# A nanobody against a thiamine-binding protein domain

The starting design was a nanobody that set its CDR2 and CDR3 loops against a strand and the neighbouring helices of its target, a thiamine-binding protein domain-containing protein.

Target sequence: MNHKHIINMGIQIVPKSKNLDSYHLVDKAIEVIQKSGVKYVVTPFETVMEGEQKELMEIAQKAQEAVLNAGADEVLVYYRMQIRKTKDVWIMDKIEKYTP

Starting nanobody: QVQLQESGGGLVQAGGSLRLSCTTSGFTISTATLSWFRQAPGEEREFVGEIGAGDRYTRYADSVKGRFTISRDNAKNTFYLQMNSLKTEDTAVYYCARWRNGVNPDNALGYYDPWGQGTQVTVSS

A model of the two together, with the target as the first chain:
Amino acid sequence: MNHKHIINMGIQIVPKSKNLDSYHLVDKAIEVIQKSGVKYVVTPFETVMEGEQKELMEIAQKAQEAVLNAGADEVLVYYRMQIRKTKDVWIMDKIEKYTP
Amino acid sequence: QVQLQESGGGLVQAGGSLRLSCTTSGFTISTATLSWFRQAPGEEREFVGEIGAGDRYTRYADSVKGRFTISRDNAKNTFYLQMNSLKTEDTAVYYCARWRNGVNPDNALGYYDPWGQGTQVTVSS
């Protein structure tokens, strides 16, 4: 029986384009993530996704491809992962410790 | 209009079982992350468990793990909390809620919208 531990994965895509607005291009990446159905939060610097690592990696690759297909000449992509060997990682555990 | 409504609460003896239902409308249940919370008198709402969109995962609070099971029936727009081996400390109002992607709320519970109105579960000794 295979374990599928939940991870948190942040993705930040910084597009470069001569002709297109960066916020518009980033919205194409967010659309991919939104349509995937995964649980996520948007921060000022990155989108943090929560799920199985293989699926999150596939979503991230589709998101960066979508930005290039939308007309970006170049993308700079930062991935950030929190992976536990035997336990799941939950966004809400991080948020709840700061809630009264 | 997005709506959630719990049902199936009631009085049950310790050691018994109860199944709660959360009937939904106004969204596609199969693509949503759905959660159960509970609140005892004088306490804060506490997380009970969650089923990820597309059945990607289930997650349970340690206090209920092994006793409670979440499932969904997409054809009926309903998801369930099966509660087994009930204890008196499980007595609470139970709420269902939907995770809301893309929001930036002031507090942890603000990530959920909408909430159901709650159903009372009372476990007698």

All structures and binding effects described here were predicted by computation, and none was measured experimentally. Residues are numbered sequentially along each chain, not by an antibody scheme.

In CDR2, E50, R56 and R59 formed salt bridges with target K39, E55 and D93, respectively, while Y57 lay against target I6 and W90. In CDR3, W99 covered target K39, V41 and M92, and N101 hydrogen-bonded to the target backbone at V38 and Y40. Binder A108, Y111 and Y112 met target E96, I95 and M92. Each variant was built on and compared with the best design so far, called the reference.

## The rim of the interface

The first variant, T31I with G102S, ranked lower than the starting design. I31 brushed target G37, and S102 exchanged a glancing contact with target Y40 for one with V42. Binder W99 gained a hydrogen bond to the target backbone while N101 lost one, so the contacts offered no clear explanation.

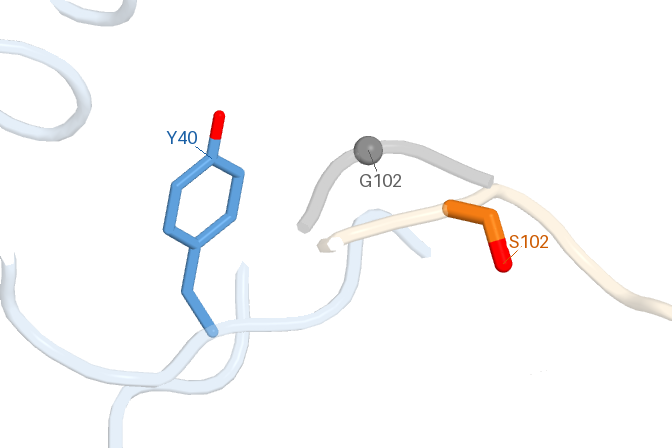
G102S beside target Y40, with the old side chain in gray, the new one in orange and the target in blue. These views use one predicted model apiece and draw its polar contacts as dashes; the text follows the consensus of the predictions, so the two can differ.

Combining P105S, N107S and Y111F left the ranking about the same, and the mutations were not kept. Binder positions 105 and 107 had little or no contact to lose. F111 rested on target V41 and I95 as the tyrosine had, suggesting that the hydroxyl was dispensable.

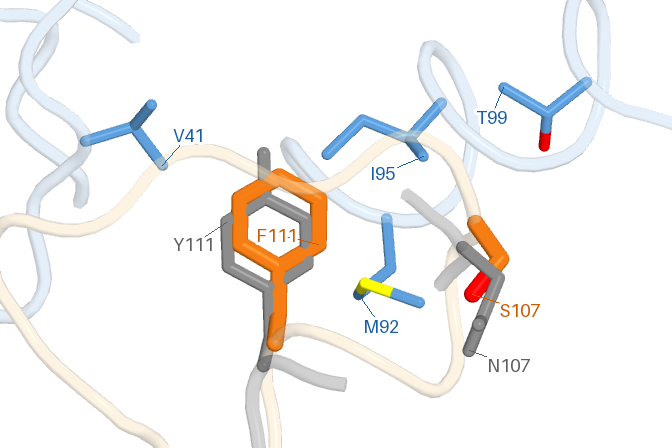
Y111F and N107S with target V41, M92, I95 and T99.

## The central contacts of CDR2 and CDR3

With R56G, Y57E and R59K, predicted affinity decreased sharply. The nanobody could no longer be placed reliably, leaving its new contacts unknown. Glycine removed the side chain that had paired with target E55, and glutamate put a charge where a ring had met target I6 and W90. Either could have been costly.

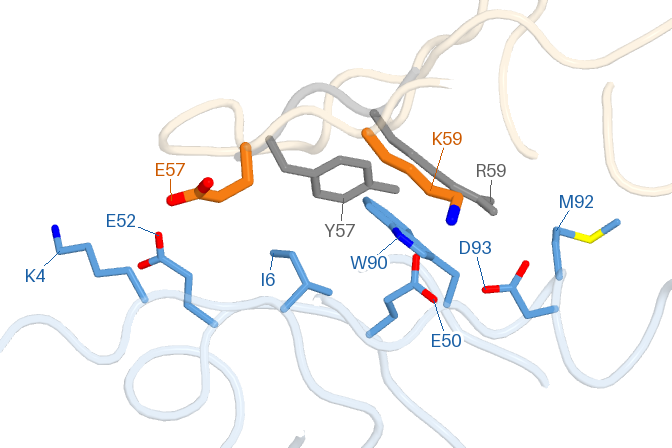
Y57E and R59K with target I6, E50, W90 and D93.

The CDR3 variant W99D, N101I, A108L and Y111W ranked far worse and yielded no dependable binding geometry. Aspartate lacks the broad surface that tryptophan had laid over target K39, V41 and M92, and an isoleucine side chain cannot replace the hydrogen bonds of an amide. These were plausible causes, although neither was isolated.

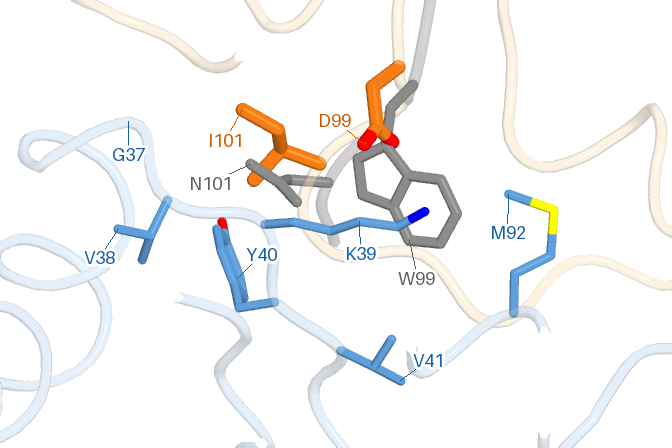
N101I and W99D with target V38, K39, Y40, V41 and M92.

A variant carrying T33I, W99Y, N107S and A108Y was predicted to bind better and became the reference. I33 leaned against target K39, and Y99 gave up target V41 but hydrogen-bonded to the backbone of Y40. Where A108 had reached only target E96, Y108 also covered M92 and I95, nonpolar side chains well suited to an aromatic ring. Together these gains apparently outweighed the packing lost by binder R56 and Y111.

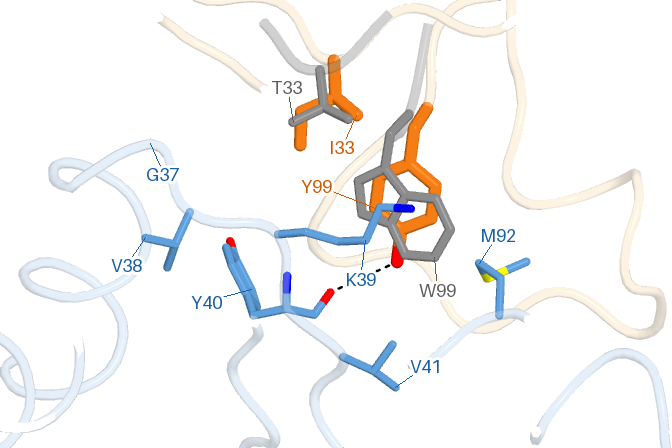
W99Y and T33I with target K39, Y40, V41 and M92.

## The salt bridges and their surroundings

A53S, R59D and Y108N together were computed to be strongly unfavorable, and the position of the nanobody became uncertain. R59D reversed the charge facing target D93, probably turning attraction into repulsion, while Y108N removed the ring spanning target M92, I95 and E96.

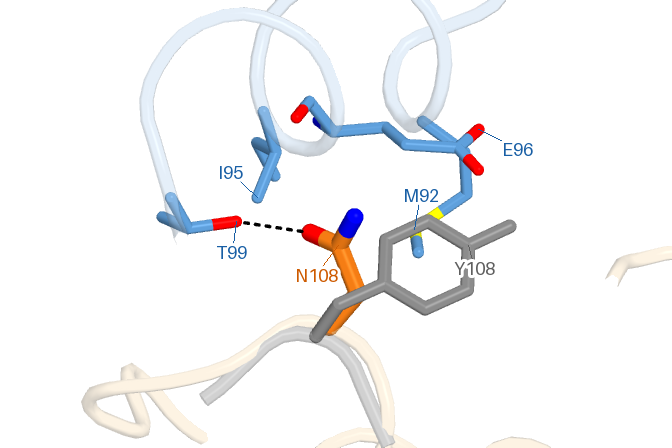
Y108N with target M92, I95, E96 and T99.

The pair R56D and T58L ranked below the reference. R56 had bonded to the backbone of target S36 and paired with E55, whereas D56 did neither and sat near the like charge of target E52. L58, like the threonine, only grazed target W90. The charge reversal was the likelier cause, though binder Y108 also lost contact with target I95.

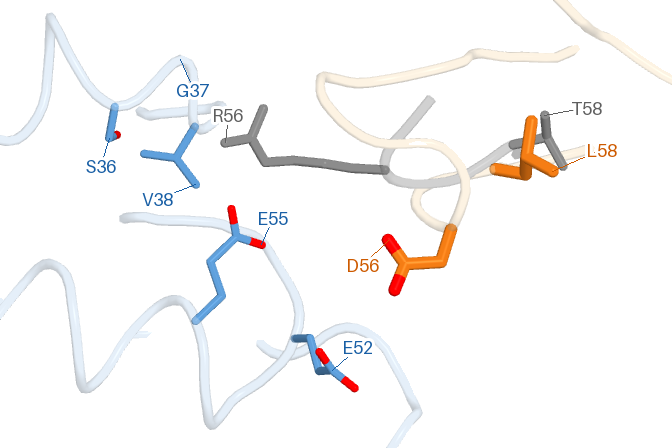
R56D and T58L with target S36, E52 and E55.

Predicted affinity decreased steeply with R56I and G102W, for which no trustworthy complex emerged. Isoleucine could not maintain the salt bridge to target E55, and tryptophan may have been too bulky where glycine had approached target Y40.

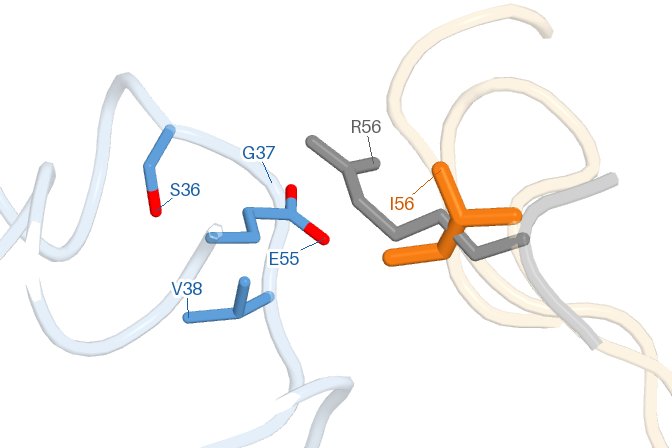
R56I with target S36, G37, V38 and E55.

R59K with D106P ranked higher, and both were carried forward. Lysine preserved the contacts with target W90 and D93 without arginine's close approach to the positive target K39. P106 only skimmed target T99 and P100, but binder G102 now formed backbone-to-backbone hydrogen bonds with target Y40 and V42, and N104 met target V41. Binder Y99 lost its bond to Y40. Proline restricts the backbone and may have favored a loop shape that fitted the target strand.

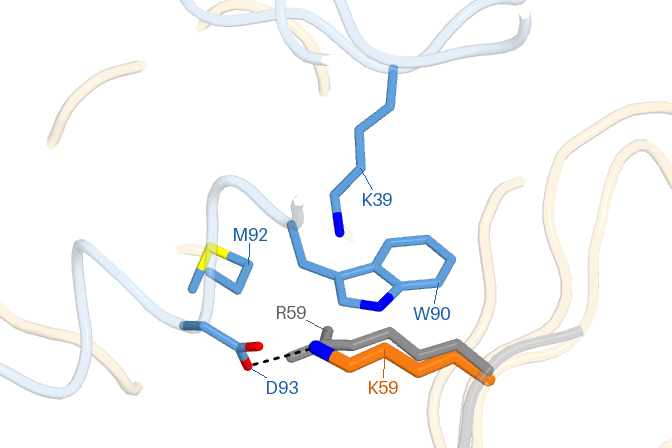
R59K with target K39, W90, M92 and D93.

## The surfaces around target W90 and V41

The double mutation Y57L and N104L was predicted to bind much worse. L57 touched target I6 in place of W90, while L104 retained target V41 and added T43. Losing the aromatic contact with W90, or the polar amide at binder position 104, may have cost more than the new contacts returned.

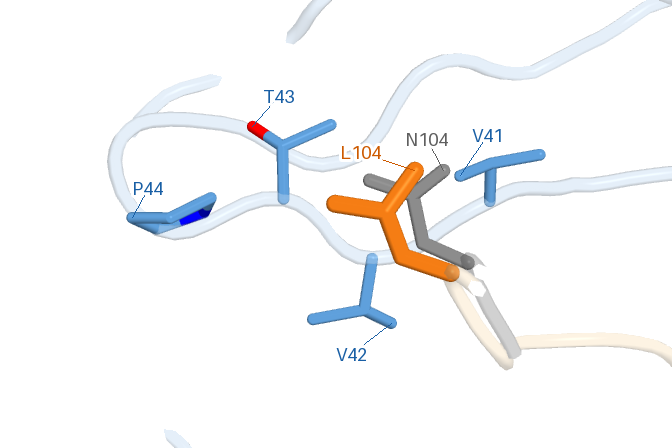
N104L with target V41, V42, T43 and P44.

G52A, K59R and Y111F increased predicted affinity and gave the next reference. A52 made no lasting target contact, R59 kept lysine's partners while again approaching target K39, and F111 stayed on target M92 and I95. The gains appeared nearby, where binder R56 settled against target E55 and Y57 both contacted and hydrogen-bonded to target E50. A subtle repositioning of CDR2 was possible, but no single mutation could be credited.

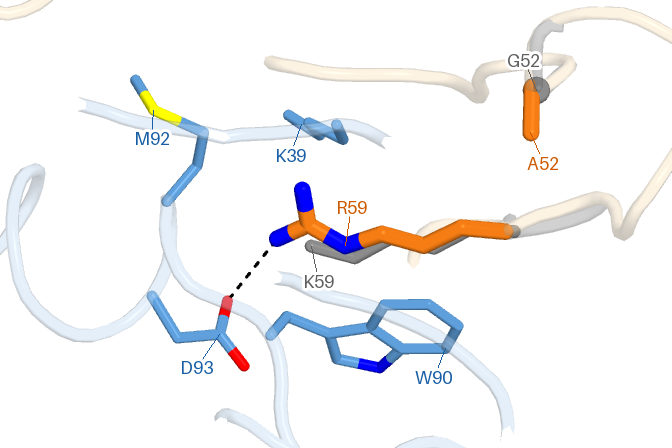
K59R and G52A with target K39, W90, M92 and D93.

## CDR3 between the target strand and C-terminal region

Restoring starting residues through Y99W, S107N, Y108A and F111Y produced a variant that ranked worse. W99 regained target V41 but lacked the bond to the Y40 backbone that Y99 again made in this reference. A108 touched only target T99, whereas tyrosine had covered M92, I95 and E96. The result was consistent with a useful role for one or both original tyrosines of the reference.

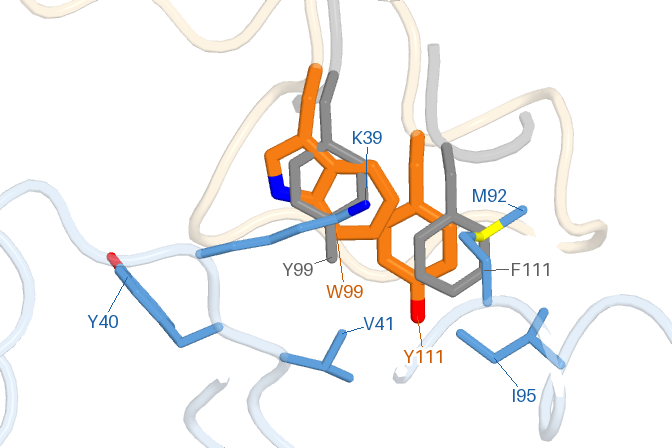
Y99W and F111Y with target K39, Y40, V41, M92 and I95.

The set Y99W, N101K and Y108W ranked far lower. K101 still lay against target Y40 but lost asparagine's hydrogen bonds to the V38 and Y40 backbone, and the backbone pairing of binder G102 disappeared too. W108, despite its size, no longer reached target I95. The loss of hydrogen bonding along the strand probably contributed to the decline.

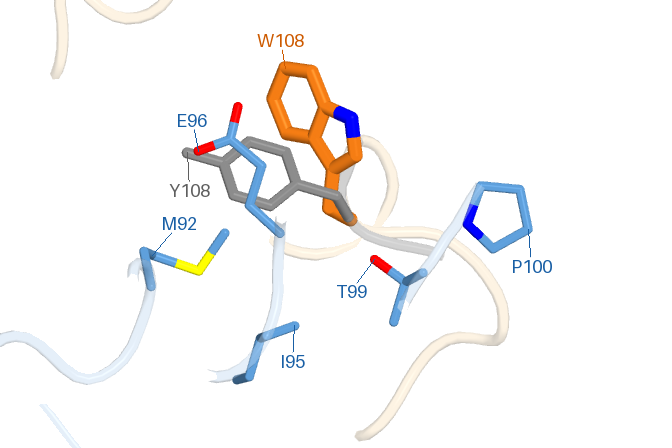
Y108W with target M92, I95, E96, T99 and P100.

N101G with Y108R was computed to be highly unfavorable. Without a side chain, G101 retained only a faint contact with target Y40. R108 lay against target E96 without forming a salt bridge and left M92 and I95, suggesting that a complementary charge was a poor substitute for nonpolar coverage.

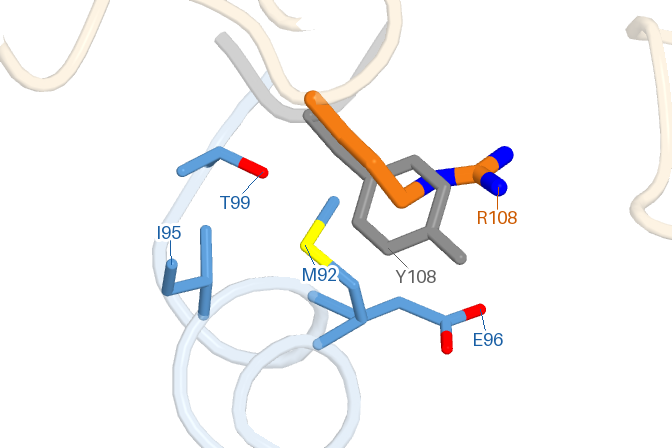
Y108R with target M92, I95, E96 and T99.

A variant with I33T, N101Q, Y108R and F111Y was predicted to bind worse. T33 lost target K39, and R108 traded target M92 and I95 for P100, to whose backbone it bonded. Q101 preserved the hydrogen bonds to target V38 and Y40. Retaining an amide may explain why the decline was smaller than when Y108R accompanied N101G.

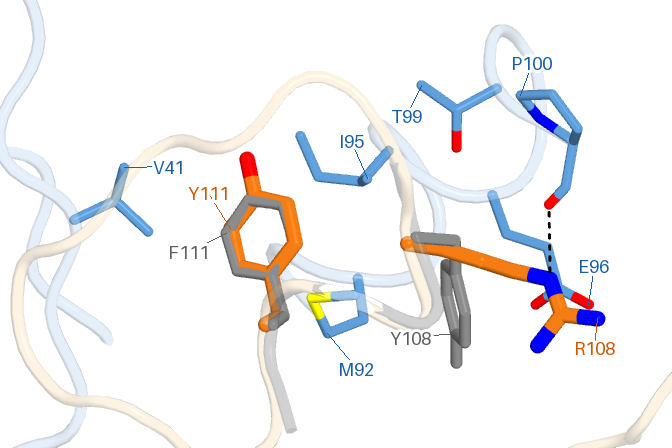
Y108R and F111Y with target M92, I95, E96 and P100.

R56T, R59I, N101Y and G102L together ranked far below the reference, with no reliable placement on the target. The mutations removed both salt-bridging arginines and the amide at binder position 101, and added bulk where G102 had paired with the target strand. Their separate costs could not be resolved.

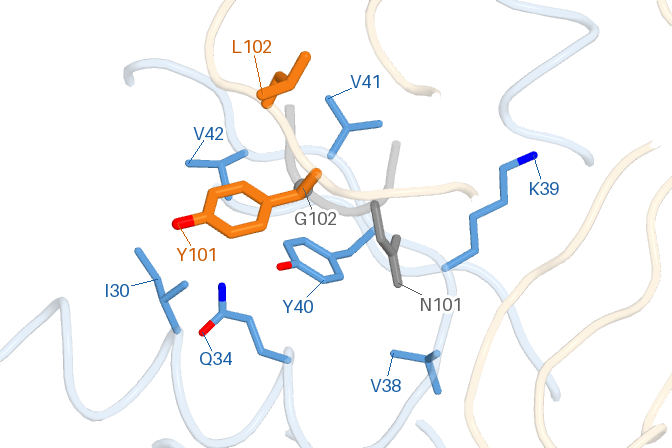
N101Y and G102L with target V38, K39, Y40, V41 and V42.

## The interface as a whole

The best design was the reference established by G52A, K59R and Y111F. It ranked far higher than the start and had a confidently predicted interface. Its net mutations were T33I, G52A, W99Y, D106P, N107S, A108Y and Y111F.

Final nanobody: QVQLQESGGGLVQAGGSLRLSCTTSGFTISTAILSWFRQAPGEEREFVGEIAAGDRYTRYADSVKGRFTISRDNAKNTFYLQMNSLKTEDTAVYYCARYRNGVNPPSYLGFYDPWGQGTQVTVSS

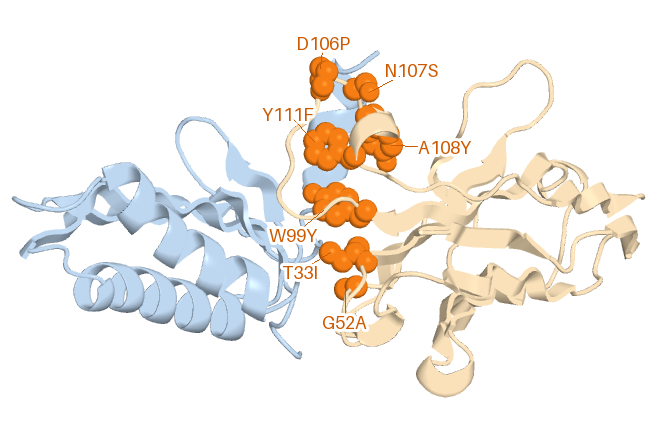
The final complex, with the target in pale blue, the binder in pale orange and side chains that differ from the start as orange spheres.

The predictions favored a binder that hydrogen-bonded to the target backbone from V38 to V42, using an amide at position 101 and glycine at 102, possibly helped by proline at 106. They also favored rings over target M92 and I95, with tyrosines at binder positions 99 and 108 and either phenylalanine or tyrosine at 111. In CDR2, the preferred arrangement placed arginine at 56 opposite target E55, arginine or lysine at 59 opposite target D93, and tyrosine at 57 beside target W90. Binder I33 and E50 met target K39.

The changes to avoid, by these predictions, were acidic or uncharged residues at binder positions 56 and 59, loss of the ring at 57 or 108, loss of the amide at 101, and any of the side chains tried at 102. Because every variant combined mutations, these preferences were inferred from recurring patterns rather than from isolated effects.